Swapping residues on a minibinder for a CZB domain-containing protein

The surface this binder covers, on a CZB domain-containing protein from Nitrogeniibacter aestuarii, is mostly helical. It takes in the long helix near the target's C terminus, a neighbouring helix, and the helices and loops of the N-terminal stretch. The binder is an 82-residue chain with three helices.

Target sequence: MSVLNWFKRIVGGEDIPAEANAPSDGTASLHGLDVMATIDAHMAWKSRLESFIRGQSDETLKIENIRPDNLCSLGQWIYGEGHDHFGHLPVFKQVRQEHARFHLCAARTLDLAAQEGEARALEELNRGDYSRASQRVKHLLAQLYLEAKNEHP

Starting binder: QKSKITKILKIIRKLLLAFNEDNELDEEDEQVLDKFTNNFLKFFFRVIEQEHGHGSSDEDEKAALKLLSGLLKFIESIKKKQ

Co-folded model of the target and the binder:
Amino acid sequence: MSVLNWFKRIVGGEDIPAEANAPSDGTASLHGLDVMATIDAHMAWKSRLESFIRGQSDETLKIENIRPDNLCSLGQWIYGEGHDHFGHLPVFKQVRQEHARFHLCAARTLDLAAQEGEARALEELNRGDYSRASQRVKHLLAQLYLEAKNEHP
Amino acid sequence: QKSKITKILKIIRKLLLAFNEDNELDEEDEQVLDKFTNNFLKFFFRVIEQEHGHGSSDEDEKAALKLLSGLLKFIESIKKKQ
Repeated sequence: MSVLNWFKRIVGGEDIPAEANAPSDGTASLHGLDVMATIDAHMAWKSRLESFIRGQSDETLKIENIRPDNLCSLGQWIYGEGHDHFGHLPVFKQVRQEHARFHLCAARTLDLAAQEGEARALEELNRGDYSRASQRVKHLLAQLYLEAKNEHP
Repeated sequence: QKSKITKILKIIRKLLLAFNEDNELDEEDEQVLDKFTNNFLKFFFRVIEQEHGHGSSDEDEKAALKLLSGLLKFIESIKKKQ
């Protein structure tokens, strides 16, 4: 069995105890933000963009609705409750910055699809600045959660 | 003091982030690592939440060690390609 095939089984949960793959039984929460739901929505963004770029979606995605970082649920939390409770943490500022960059990269990916075509946009989506910003946001949310729990056990 | 499982989870997350930032993976390997990251974070949040309510289980610790071992094997495999 190749290491890549073994790794794919692990990410699918086949070699991990059931407890490790169990759905969250409680909500990992930061003052109104459901952290797992936020990460799941973040993953779904990649699928939404890919389907749209490939012409496989009935959804209309407009850059003016995607570029702003304050319209989505995470953005609303960042500029509201999140700021009020965690604005003092340096990691919170990093979350805000990378989330804003994520939205700019998402908008740029759509712009590339219109200007340079499907293949160029998919390259950006999968291996470009969008991909890196997406990963940074998820990791920063994990770090924020950990630091928030250390302050308020 | 922080539990052993929390330390293991922090190591896995730091390795994941560093590897994502520093490596030029092909598209297939990027997708695999992205899926691993998402599944790992689901486990991460569940375990950290449980640590604040009650201690971790032996099963969760074993799962965390399997995840770490798997990630290290994946990293080794990618380095051999390069």

All structures here are predicted, and every verdict on binding is computed from them rather than measured. Each candidate is made from, and compared with, the best design so far, called the reference.

1. F44N and E49L go into binder helix 2 together. F44 rests against target A142, while E49 hydrogen-bonds to target Y145 and forms a salt bridge with K149. The pair is predicted to strongly disfavor binding. No reliable complex emerges, so there are no new contacts to read. Losing an aromatic ring and losing a charge could both matter, and this candidate cannot separate them.

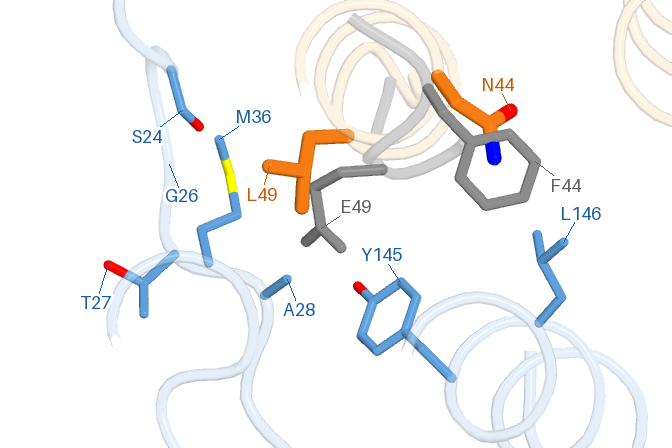
E49L and F44N near target A28, M36, Y145 and L146, with old side chains gray, new ones orange and target residues blue. In every panel, a dashed line is a polar contact in that particular model; the text follows the consensus of the predictions, so the two can differ.

2. K2V changes the start of helix 1, where the lysine only grazes target N150. Predicted binding holds, and the reference stays. The valine makes no lasting contact, so this position probably contributes little.

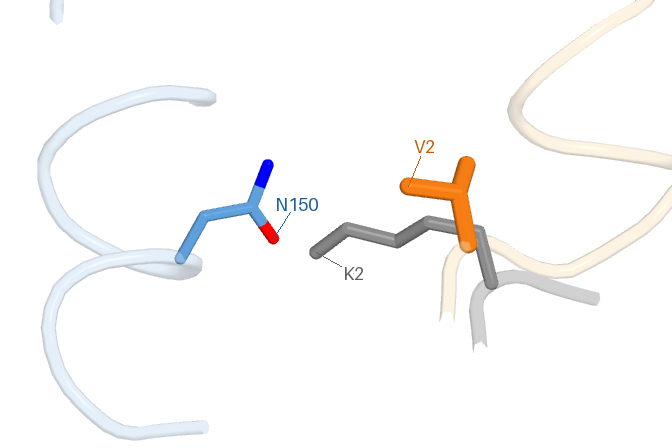
K2V beside target N150.

3. H52F replaces a helix 2 histidine that hydrogen-bonds to the backbone of target K149 and lies against K149 and P153. Predicted affinity turns out far lower, and the model cannot place the binder with confidence. Phenylalanine keeps a flat ring but has no nitrogens, which suggests that the polar character of histidine matters here.

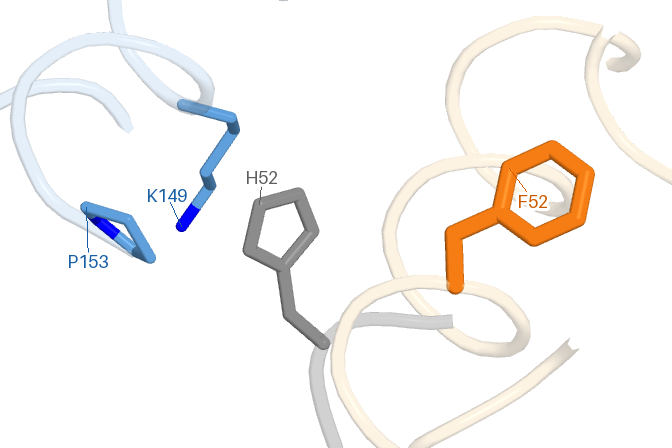
H52F laid onto the reference pose, with target K149 and P153.

4. E49A removes the glutamate that reaches target Y145 and K149, this time with no other swap. The binder is expected to be neither tighter nor looser, so the swap is not kept. The alanine touches target A28 instead. The glutamate's polar contacts appear dispensable, which casts suspicion on F44N in candidate 1, though leucine at 49 is not tested alone.

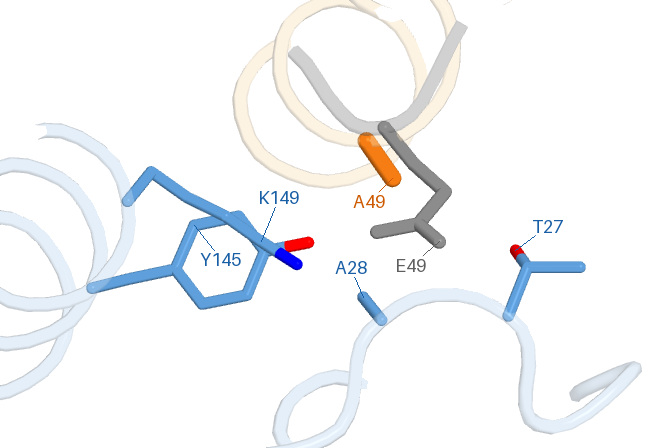
E49A among target T27, A28, Y145 and K149.

5. F45I alters a helix 2 residue that sits in a hydrophobic patch formed by target A28, V35, M36, A142 and Y145. The swap is predicted to favor binding, and this candidate becomes the reference. Isoleucine keeps all those partners except A28. Binder K35 now meets target M43 and binder L41 meets target H139, although binder E49 loses its polar contacts and binder E27 nears the like-charged target E50. The smaller, still hydrophobic side chain may let the helix settle more closely.

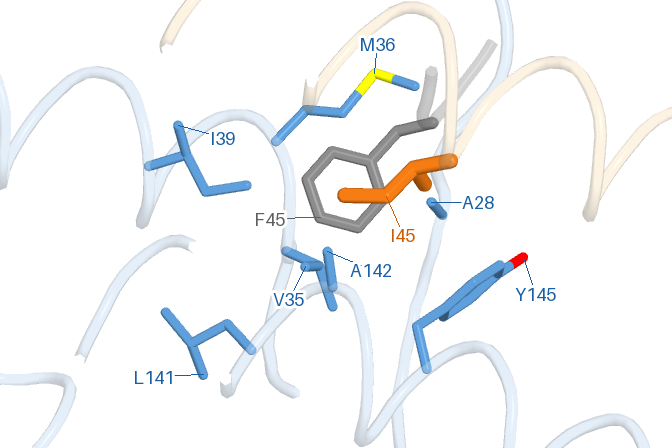
F45I with target A28, V35, M36, A142 and Y145.

6. L33F and I48V are both in helix 2. L33 has no regular partner on the target, whereas I48 lies against target Y145, L146 and K149. Modelled binding worsens. F33 reaches target Q135, but V48 retains only L146, and binder F44 loses target A142. Several hydrogen bonds gained elsewhere do not make up the difference. Thinner hydrophobic packing is a plausible cause, but neither swap is isolated.

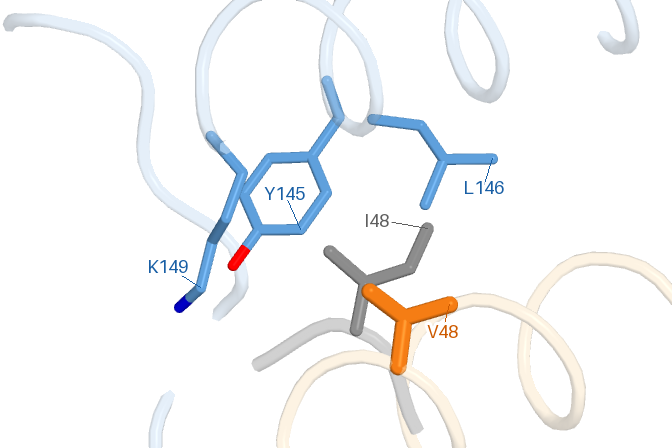
I48V next to target Y145, L146 and K149.

7. N38D puts a negative charge on a helix 2 residue that touches target M43. Computed affinity comes out lower. The aspartate keeps M43 and forms a salt bridge with target K138, but the binder shifts, binder D34 loses its own bridge to K138, and binder K35 leaves M43. The new acid seems to take over an existing partner, and it may also sit poorly near target D40.

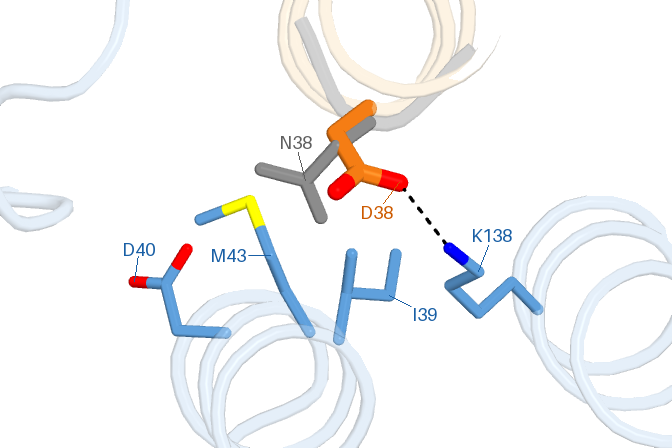
N38D with target I39, D40, M43 and K138.

8. N20L replaces a helix 1 asparagine resting against target Q135. The binder is likely no tighter and no looser, and the reference is unchanged. Leucine keeps Q135 and adds target R132, including a hydrogen bond from its own backbone. Binder N23 and E30 also engage R132. Extra contacts evidently need not improve a prediction.

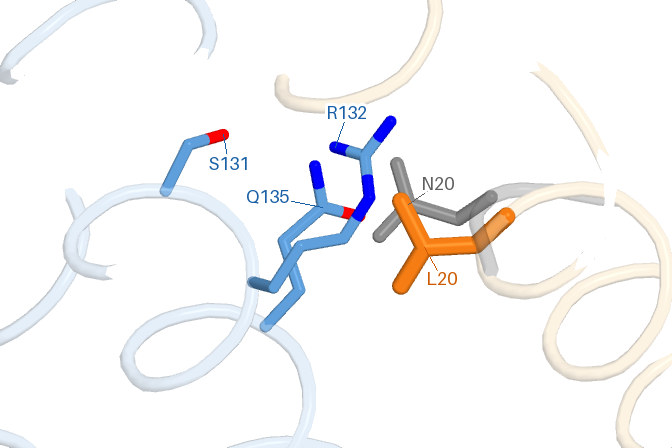
N20L beside target S131, R132 and Q135.

9. D34L swaps out the helix 2 aspartate that hydrogen-bonds to target Q135 and pairs with the charge of K138. In the prediction, this heavily disfavors binding, and no trustworthy arrangement of the two chains is found. Leucine is similar in shape but can make neither interaction, so the carboxylate is probably what counts.

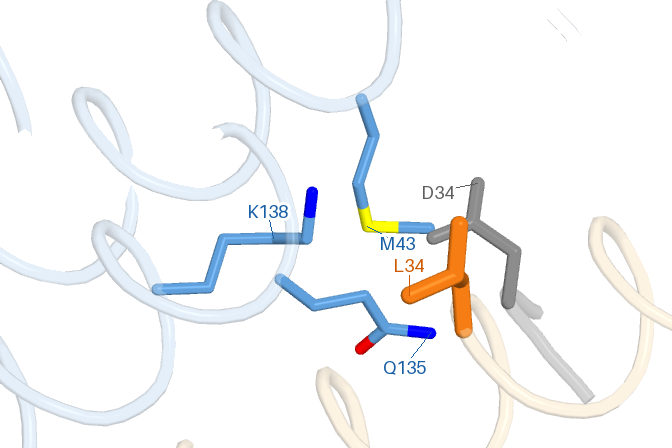
D34L with target M43, Q135 and K138.

10. R13Y changes a helix 1 arginine that lies against target H139 and Q143 and hydrogen-bonds to both. Predicted binding worsens sharply. Tyrosine still hydrogen-bonds to Q143 and the H139 backbone, so the local contacts explain little. On helix 2, however, binder F44 and I45 both lose target A142, and binder K42 loses target M36. The rigid ring may be disturbing the fit of that neighbouring helix.

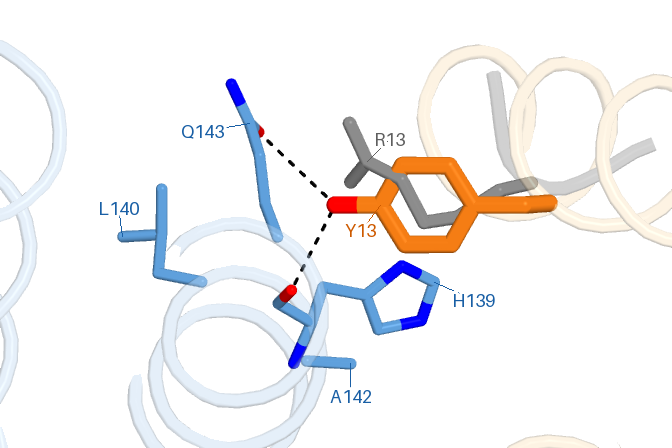
R13Y with target H139, L140, A142 and Q143.

11. L16D puts an acid in place of a helix 1 leucine that touches target H139. Expected affinity is much lower, with no dependable model of the complex. Aspartate is costly to bury and a poor helix former, so it could harm the interface, the binder's fold, or both.

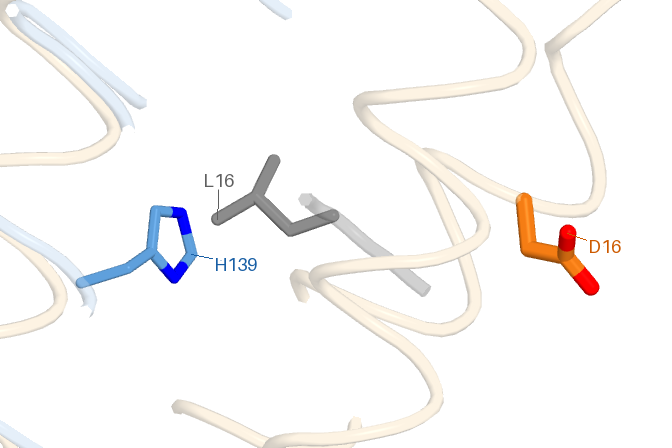
L16D laid onto the reference pose, beside target H139.

12. D34V returns to the aspartate that engages target Q135 and K138. It likely makes a far looser binder, for which the prediction settles on no credible pose. A smaller hydrophobic residue does no better than leucine, again pointing to the missing carboxylate.

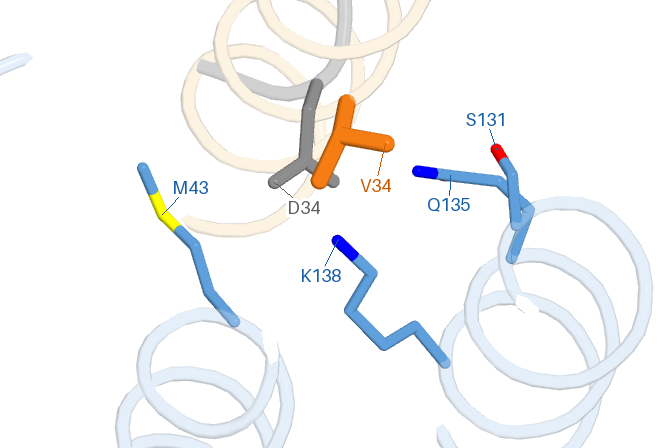
D34V laid onto the reference pose, with target M43, Q135 and K138.

13. E21Q and D34K are made together. E21, on helix 1, forms a salt bridge with target R136, and D34 holds target Q135 and K138. The combination is modelled as strongly unfavorable to binding, and the binder's placement becomes uncertain. Two salt bridges are removed, and a lysine at 34 would probably repel K138. Since the other swaps at 34 do comparable damage alone, this says little about E21Q.

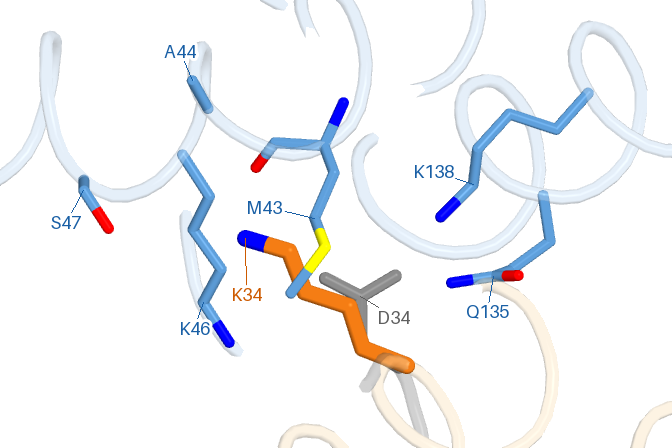
D34K laid onto the reference pose, with target M43, K46, Q135 and K138.

14. H52M puts a flexible, nonpolar side chain where histidine lies against target K149 and P153. Computed binding deteriorates greatly. Methionine touches target L146 and K149, and the binder moves. Binder E61 picks up target L146 and N150, while on helix 1 R13 loses its hydrogen bond to target Q143, L17 leaves H139 and N20 leaves Q135. Taken with H52F, this suggests that a polar ring here helps hold the binder in register.

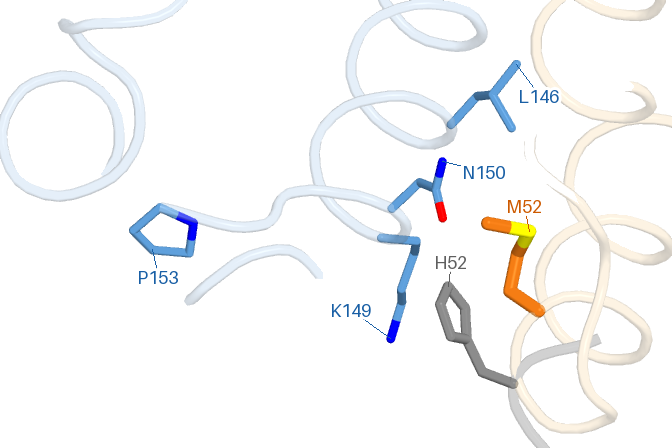
H52M with target L146, K149, N150 and P153.

15. L71N changes a helix 3 leucine that only brushes target F7. Predicted affinity falls a long way, and no convincing complex forms. So slight a contact does not explain the result. The leucine may instead support the binder's own core, where asparagine would fit poorly.

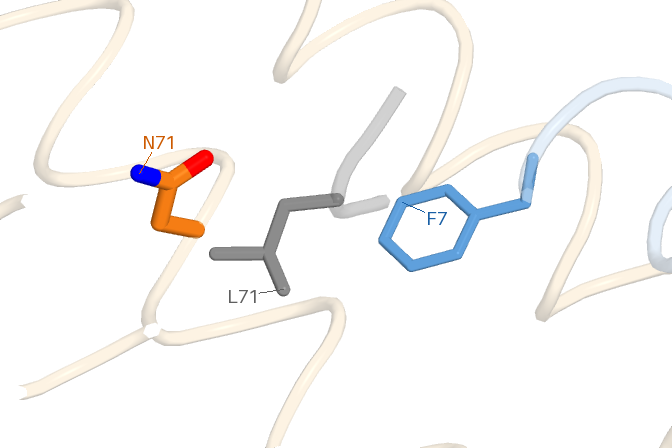
L71N laid onto the reference pose, near target F7.

16. Q31R and E49K add positive charge to helix 2. Q31 has no consistent target contact, and E49 by now only skims target G26, T27, A28 and Y145. The pair is expected to make a tighter binder, and it becomes the reference. R31 still finds no steady partner, while K49 hydrogen-bonds to the backbone of target G26 and T27 and lies along Y145. Lysine suits a loop's backbone carbonyls, making it a plausible source of the gain, but the swaps are not tested separately.

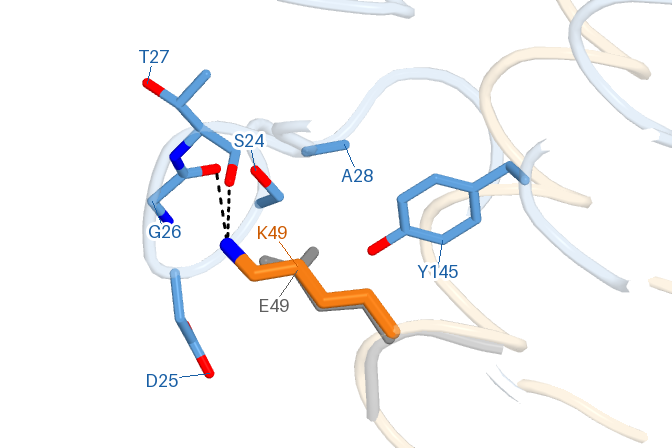
E49K with target S24, D25, G26, T27, A28 and Y145.

The best design is candidate 16, which carries F45I, Q31R and E49K. Its interface is modelled with confidence, and it is predicted to bind far better than the starting binder.

Final sequence: QKSKITKILKIIRKLLLAFNEDNELDEEDERVLDKFTNNFLKFFIRVIKQEHGHGSSDEDEKAALKLLSGLLKFIESIKKKQ

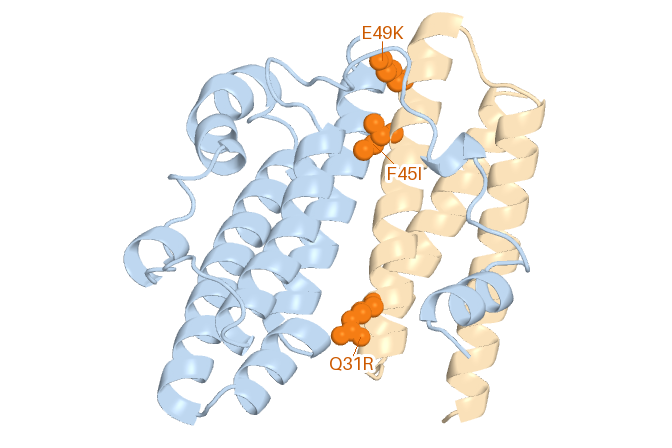
The whole final complex, with the target pale blue, the binder pale orange and the side chains that differ from the start as orange spheres.

For this target, the predictions favor a hydrophobic stretch of binder helix 2 against target V35, M36, A142, Y145 and L146. Isoleucine does better than phenylalanine at binder position 45. F44 and I48 look worth keeping, though each is changed only as part of a pair.

Around that patch, the predictions favor particular side chains on the binder: aspartate at 34 for target Q135 and K138, arginine at 13 for target H139 and Q143, leucine at 16 beside H139, and histidine at 52 for target K149 and P153. Lysine at 49, reaching the target's G26–T27 backbone, is favored in company with R31. Binder positions 2 and 20 tolerate the swaps tried.

They disfavor giving up the acid at binder position 34, adding a competing acid at 38, tyrosine at 13, phenylalanine or methionine at 52, and polar replacements for L16 or L71, even though L71 hardly meets the target.